An arginine, set in a loop just after two prolines and a valine, marks the binding site on this target, a bacterial LamG domain-containing protein. The site is made mostly of loops and is rich in charged side chains. All structures and outcomes here are model predictions, and none comes from an experiment.

The target's sequence is: MMNRYAIWTAIALVFAVAVYADEAAAPKEMKGMPLVYSDEFDSGIEKWTMTDPAAWKVVDDNGNKALSLYAESKYEPPVRSPKNIARIKDLNVGDCVIEVKMKQTGREYGHRDMCIFFGYTDPSHFYYVHLATKADEHANSIFLVNGTPRVSIAQERTGGTAWTDAYHTVRIERDTQVGTILVYFDDMTKPIMKATDKTFASGGIGFGSFDDVGNIDSVRVWGKVADKK

The starting design, an 86-residue minibinder, is: MTKLEEVKQKLKEAVERGSSFGFRQSFKKGKVEVEVDFGPMNPERTDFEITVTVFKYNDDGSLSDDYPGEIYLNNYDDAVKEIEKV

Predicted structure:
Amino acid sequence: MMNRYAIWTAIALVFAVAVYADEAAAPKEMKGMPLVYSDEFDSGIEKWTMTDPAAWKVVDDNGNKALSLYAESKYEPPVRSPKNIARIKDLNVGDCVIEVKMKQTGREYGHRDMCIFFGYTDPSHFYYVHLATKADEHANSIFLVNGTPRVSIAQERTGGTAWTDAYHTVRIERDTQVGTILVYFDDMTKPIMKATDKTFASGGIGFGSFDDVGNIDSVRVWGKVADKK
Amino acid sequence: MTKLEEVKQKLKEAVERGSSFGFRQSFKKGKVEVEVDFGPMNPERTDFEITVTVFKYNDDGSLSDDYPGEIYLNNYDDAVKEIEKV
Repeated sequence: MMNRYAIWTAIALVFAVAVYADEAAAPKEMKGMPLVYSDEFDSGIEKWTMTDPAAWKVVDDNGNKALSLYAESKYEPPVRSPKNIARIKDLNVGDCVIEVKMKQTGREYGHRDMCIFFGYTDPSHFYYVHLATKADEHANSIFLVNGTPRVSIAQERTGGTAWTDAYHTVRIERDTQVGTILVYFDDMTKPIMKATDKTFASGGIGFGSFDDVGNIDSVRVWGKVADKK
Repeated sequence: MTKLEEVKQKLKEAVERGSSFGFRQSFKKGKVEVEVDFGPMNPERTDFEITVTVFKYNDDGSLSDDYPGEIYLNNYDDAVKEIEKV
């Protein structure tokens, strides 16, 4: 005779998993690090700060809320670096995995881009990944901003990022002890960029573009929260 | 005023004023696009760099595999020479 408590347990587990699956659309852990931020933009942008708030808004993008960089920014950076930055308030991480869905909404051209920022402490001190159609000294690389204009630090990179009119999944993996930065675009088995740098041990996380436009959705950050300085 | 002349005028104004802000602007001439970037080289905004980048397009509107790349310049006259090559 089957134990009716086993049936109840199975039903409860399935029910709990179903309810919990709505809350756990993102895995709780990634590479041994806990999920520390997740955003689908269903609850506004109170947790975000922008270099120019007037250039950003939440939009309905084919039935999904997304954070849209839709207009020219009036922000002037202190050194040659990106103009369009939306940062997560009060998040400071060392080791991390950042994953986001991004759609570049601008026209086709060689510096058509989106950016992801990390290790951010102030407007002159951060890393960013620049994902652009053509690679050159100022495009489609991993960049260090350390009190001077951005410097390309990628040791390996592809010749360009293949933006389309669709959303793409971008992932960054950061290990601060070894100093590795790995960047993935759609294919999570093969990075499109690699660098090694230990300049910043921790900092904030952000998304945007050098001076272009695009939509951001499904933000996930797994990481080790660092002490504020 | 053509877009080429507009870009040249903005660049001249930025260089002559020692502008504290940068800009990036482009124009197309046929199947060639020229992007001009002006920006600060230091936080005090006392030094600036001009970058001229050339993109080429195929007949179907896609980006050409022929990519000439970036040219770095530190004065208006040399930048205009590059801009006017297209």

At the outset, the binder's second strand runs past that arginine, the target's Arg80, while its loops and other strands reach the target's Glu76, Arg107, His111, His138 and Asp211. Every swap is made in the binder, and each mutant is compared with the parent sequence, meaning the best design so far.

What does P43H, in a binder loop, do to the complex? It is predicted to destabilize it. Pro43 rests against the target's Val79. Histidine keeps that contact, adds packing and a backbone hydrogen bond with the target's Pro78, and hydrogen bonds to its Ser124. The binder shifts, however, and its Glu35 loses a hydrogen bond to the target's His111. Proline's rigidity may be worth more here than the added contacts.

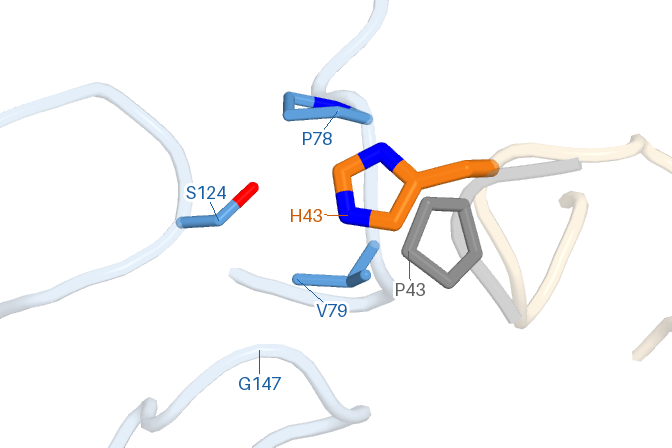
P43H is shown with the old side chain in gray, the new one in orange, and the target's Pro78, Val79, Ser124 and Gly147 in blue. Each close-up shows one of several predicted models, with close polar atoms joined by dashes; the text goes by what most predictions agree on, which may be fewer bonds.

How does the loop swap Y57W fare? The mutant is expected to be a weaker binder. Tyr57 only grazes the target's loop from Arg107 to Gly110, and with tryptophan the binder has no reliable placement. The larger ring may be hard to accommodate, though such slight contact does not establish a cause.

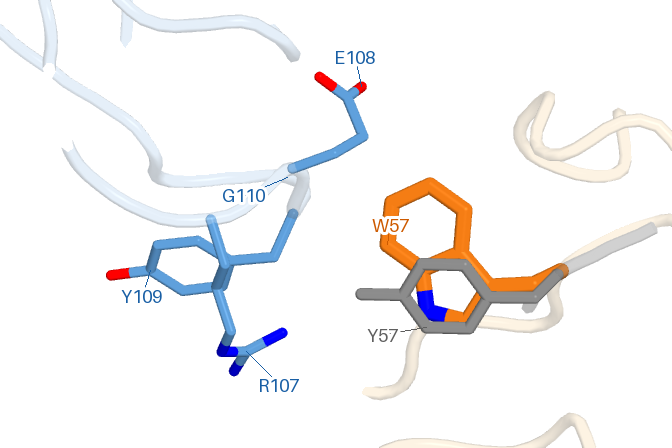
Y57W is overlaid on the parent's pose beside the target's Arg107, Glu108, Tyr109 and Gly110.

What follows from G39S, in the second strand? Predicted binding is far weaker. Gly39 hardly touches the target's Arg80, yet serine leaves the complex without a dependable arrangement. Glycine allows backbone shapes that other residues resist, and the strand may rely on that freedom.

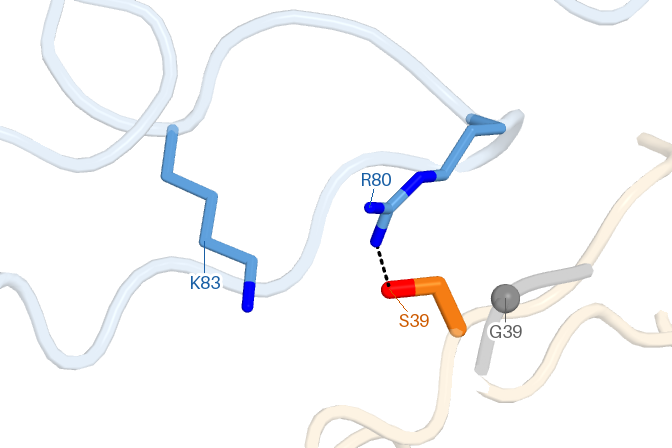
G39S is shown near the target's Arg80 and Lys83.

What happens when E35Y in the second strand is paired with M41P in the next loop? The pair is predicted to be highly damaging. In the parent sequence, Glu35 hydrogen bonds to the target's His111 and Met41 lies against its Pro149. The mutant has no trustworthy pose. Either losing the carboxylate or constraining the loop with proline could be responsible.

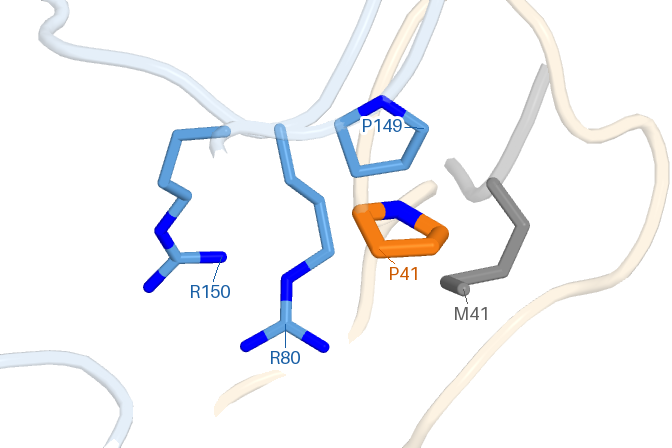
M41P is overlaid on the parent's pose near the target's Arg80, Pro149 and Arg150.

How do F55I and Y72E, in the third and fourth strands, affect binding? This mutant is expected to be a much weaker binder. Phe55 covers the target's Gly110 and His111, while Tyr72 leans on its Glu137 and His138. With both rings gone, no convincing complex emerges. Lost packing and a new acid near the target's Glu137 are plausible causes, but their effects cannot be separated.

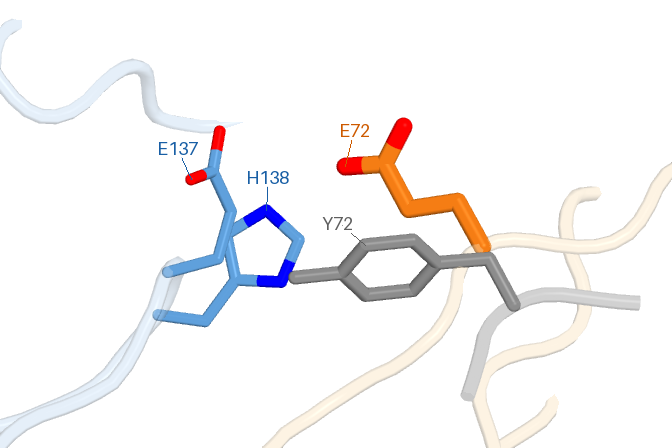
Y72E is shown beside the target's Glu137 and His138.

What comes of combining the loop swap F21L with E70I in the fourth strand? Together they are predicted to stabilize the complex greatly. Phe21 packs against the target's Glu76, whereas leucine also reaches its Lys74 and Tyr75. Glu70 hydrogen bonds to the target's His138 but sits near the like-charged Asp136; isoleucine instead packs against the target's His111. As the pose adjusts, the binder's Ser20 forms hydrogen bonds with the target's Glu76. Relief of charge repulsion may contribute, though neither swap can be credited alone. Both are carried into the new parent sequence.

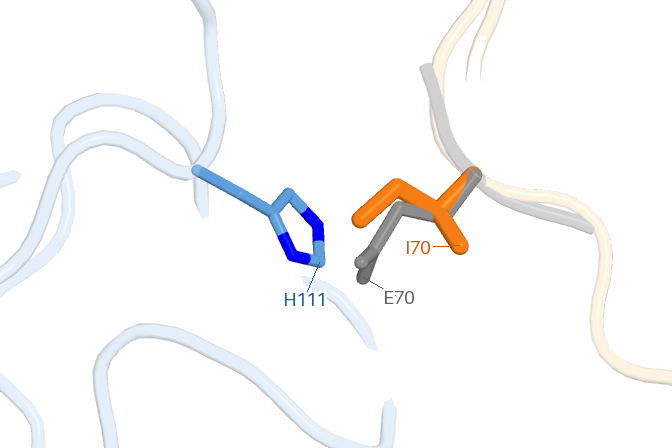
E70I is shown near the target's His111, with the old binder overlaid on the new pose.

What is the effect of V7I, in the binder's first helix? It is predicted to be very damaging. Neither valine nor isoleucine makes lasting contact with the target, yet the pose moves and the binder's Leu21 leaves the target's Lys74 and Tyr75. The extra carbon might disturb the binder's own packing, but no direct contact explains the result.

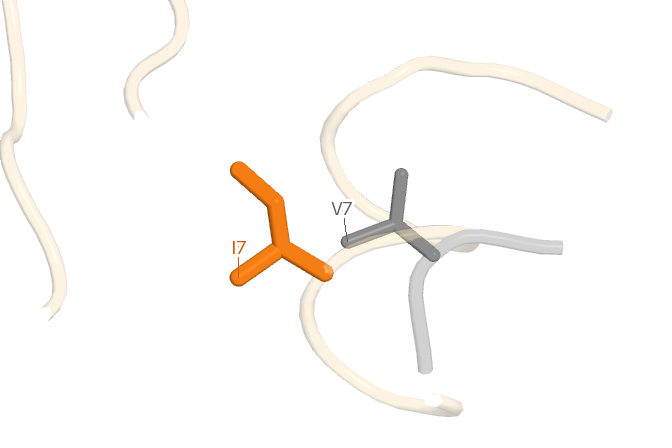
V7I is shown with no target residue close enough to draw.

How does the loop swap R24N compare with the parent sequence? Its predicted binding is weaker. Arg24 forms a salt bridge with the target's Glu72 and a hydrogen bond to the backbone of its Asp211. Asparagine, shorter and neutral, only brushes Glu72, and the binder's Asp37 loses its salt bridge to the target's Lys83 as the pose shifts. This acidic patch appears to suit a long, positive side chain.

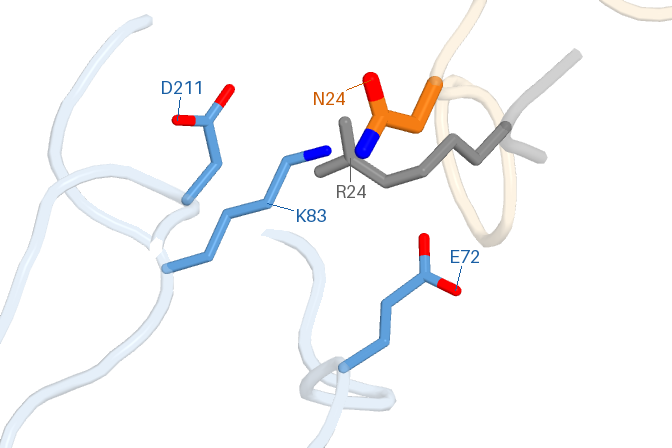
R24N is shown with the target's Glu72, Lys83 and Asp211.

What does R45E, another loop swap, bring about? It is predicted to destabilize the complex severely. Arg45 makes a salt bridge with the target's Glu76, while glutamate is left just skimming the target's Pro78. The binder's Ser20 also loses its hydrogen bonds to Glu76. Reversing the charge probably turns attraction into repulsion and loosens this edge of the interface.

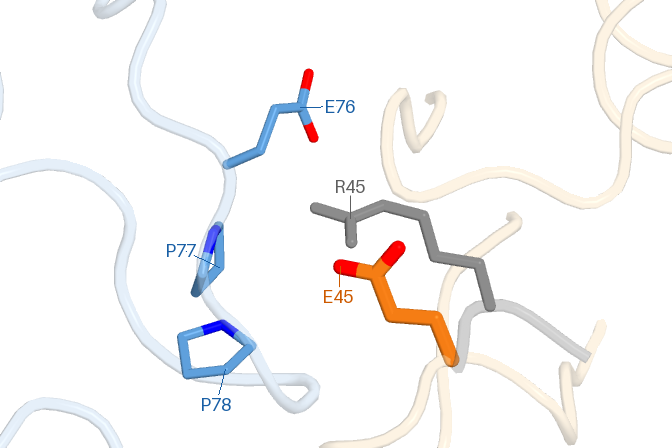
R45E is shown beside the target's Glu76, Pro77 and Pro78.

Where do G39E in the second strand and Y67Q in a loop leave the design? They leave it with much weaker predicted binding. Gly39 lies at the fringe of the target's Arg80, and Tyr67 spreads over the target's Tyr109, Gly110 and His111, with a backbone hydrogen bond to its Lys134. The mutant cannot be placed with confidence. Replacing the glycine could be enough, as G39S suggests, so the cost of losing the tyrosine is unknown.

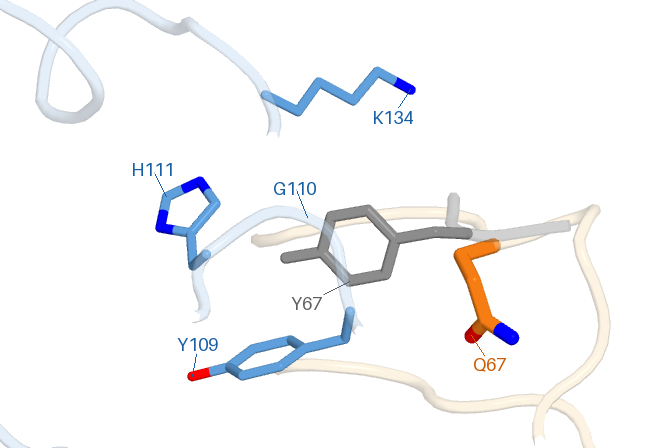
Y67Q is overlaid on the parent's pose near the target's Tyr109, Gly110, His111 and Lys134.

What is the outcome of the loop swap M41V? The mutant is expected to be a far weaker binder. In the current parent sequence, Met41 packs against the target's Arg80 and Pro149. Valine scarcely reaches Pro149, and the binder shifts. Methionine's long, flexible chain seems to fill a space that a short, branched one cannot.

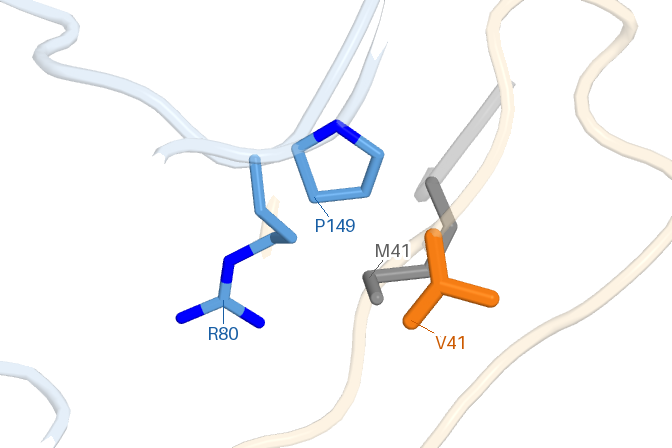
M41V is shown near the target's Arg80 and Pro149.

What results from M41F together with D37Q in the second strand? The combination is predicted to be strongly damaging. Asp37 forms salt bridges with the target's Arg80 and Lys83, whereas neutral glutamine hydrogen bonds to Arg80 and touches the target's His138. Phenylalanine trades methionine's contact with the target's Pro149 for His138 and a backbone hydrogen bond to its Arg150, while still touching Arg80. The binder sits in a different pose altogether, and either the lost charge or the rigid ring could be the cause.

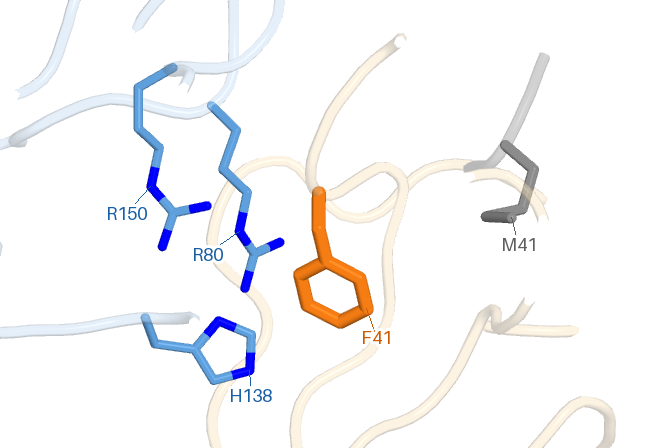
M41F is shown with the target's Arg80, His138 and Arg150, with the old binder overlaid on the new pose.

How does the design respond to the loop swap F23K? The change is predicted to be advantageous. Phe23 makes little contact beyond grazing the target's Glu72. Lysine lies along Glu72 and forms a salt bridge with the target's Asp212, and in the adjusted pose the binder's Arg24 hydrogen bonds to the target's His111. A flexible, positive side chain likely suits these acids better than a nonpolar ring. F23K joins the parent sequence.

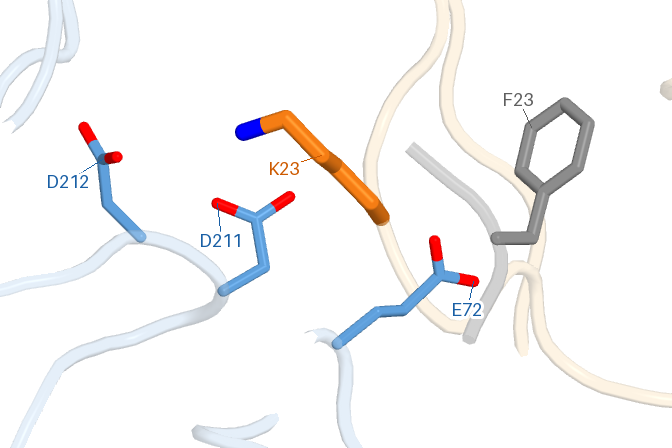
F23K is shown with the target's Glu72, Asp211 and Asp212, with the old binder overlaid on the new pose.

What does E33Y, in the second strand, mean for binding? Predicted binding is weaker. Glu33 forms a salt bridge with the target's Arg107 and packs against its Tyr109, while tyrosine keeps no steady hold on the target. The binder's Lys23 also parts from the target's Asp212. The negative charge probably helps anchor the strand.

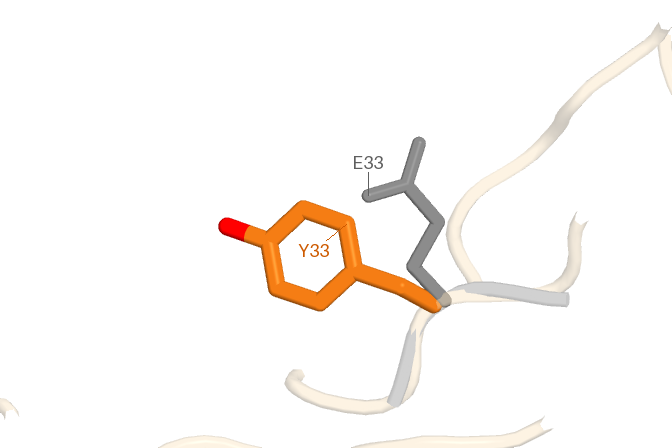
E33Y is shown with the old binder overlaid on the new pose and no target residue near enough to draw.

How does P40A, further along that strand, turn out? It is predicted to destabilize the complex. Pro40 packs against the target's Val79 and shares a backbone hydrogen bond with its Arg80. Alanine keeps the hydrogen bond but loses the packing, and the pose shifts. The proline ring appears to supply useful nonpolar contact and perhaps stiffness.

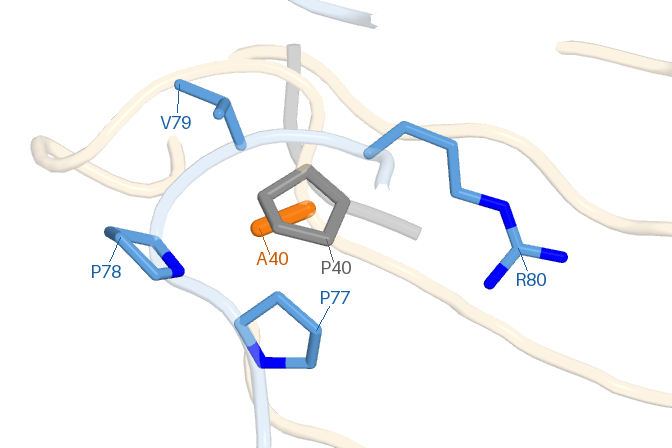
P40A is shown beside the target's Pro77, Pro78, Val79 and Arg80.

What happens when the strand swap G39L accompanies the loop swap P43G? Predicted binding is much weaker. Leucine packs against the target's Arg80, which Gly39 barely meets. Glycine at position 43, meanwhile, gives up nearly all of proline's contact with the target's Pro78 and Val79. Each position has already proved sensitive on its own, so both swaps may contribute.

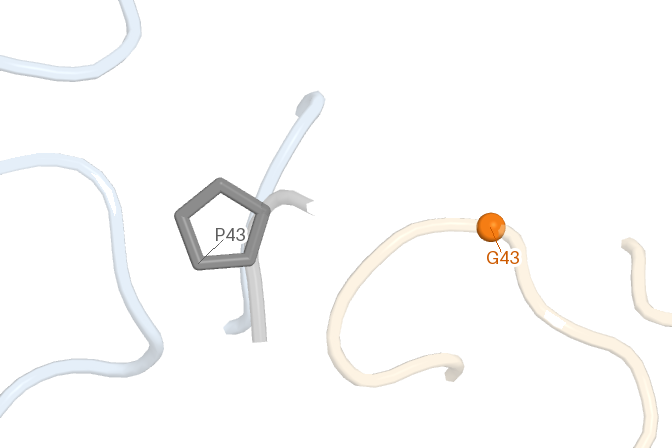
P43G is shown with the old binder overlaid on the new pose and no target residue within drawing range.

What does G39Y do at that same strand position? The mutant is expected to be a weaker binder. Tyrosine reaches well beyond glycine, packing against the target's Arg80, Lys83 and Phe210 and hydrogen bonding to its Asp211. However, the pose shifts, and the binder's Lys23 and Arg24 lose their links to the target's Asp212 and His111, respectively. Since little serine fares worse than bulky tyrosine, size alone is no explanation. Glycine's backbone freedom may be what matters, with tyrosine's contacts repaying part of the loss.

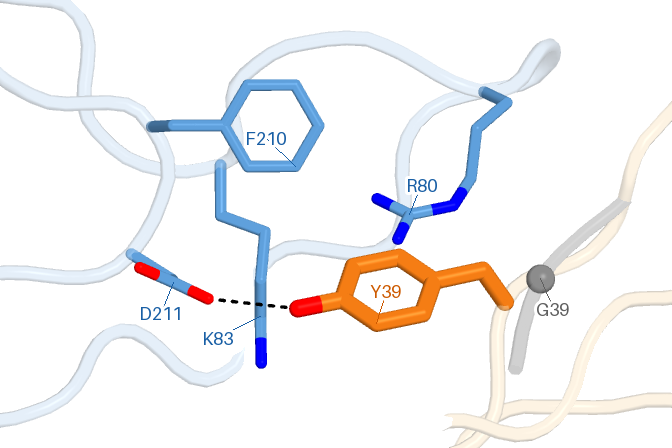
G39Y is shown among the target's Arg80, Lys83, Phe210 and Asp211.

The best design overall carries F21L, F23K and E70I. It is expected to be a much stronger binder than the starting design, and its interface is predicted with confidence.

Its sequence is: MTKLEEVKQKLKEAVERGSSLGKRQSFKKGKVEVEVDFGPMNPERTDFEITVTVFKYNDDGSLSDDYPGIIYLNNYDDAVKEIEKV

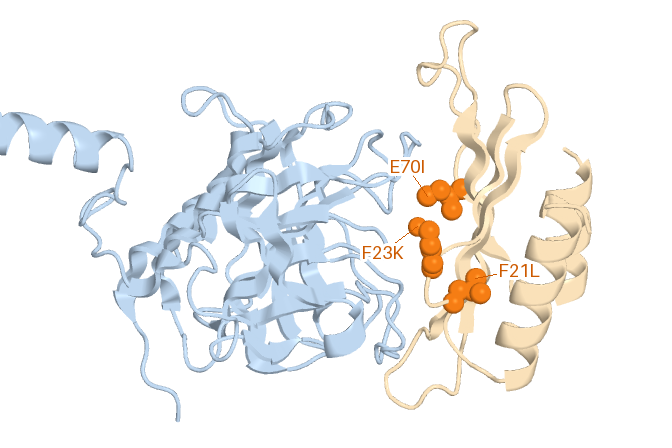
The whole final complex is shown with the target in pale blue, the binder in pale orange, and the side chains that differ from the start as orange spheres.

For this target, the predictions favor matching charges patch by patch. The binder does best with Lys23 and Arg24 facing the target's Glu72, Asp211 and Asp212, Arg45 facing its Glu76, and Glu33 facing its Arg107. Around the target's stretch from Pro78 to Arg80, the predictions favor glycine at binder position 39 and prolines at 40 and 43, with a long, flexible methionine at 41 reaching the target's Pro149.

Other preferences rest on paired swaps and are less certain. They include aliphatic side chains at binder positions 21 and 70, acids at 35 and 37 facing the target's His111, Arg80 and Lys83, and aromatic rings at 55, 67 and 72.

The predictions argue against neutralizing or reversing the paired charges, shortening the binder's Met41, or replacing its Gly39 or its interface prolines, even when a replacement adds contacts. They also disfavor enlarging the binder's Val7 or Tyr57, although these residues have little or no contact with the target.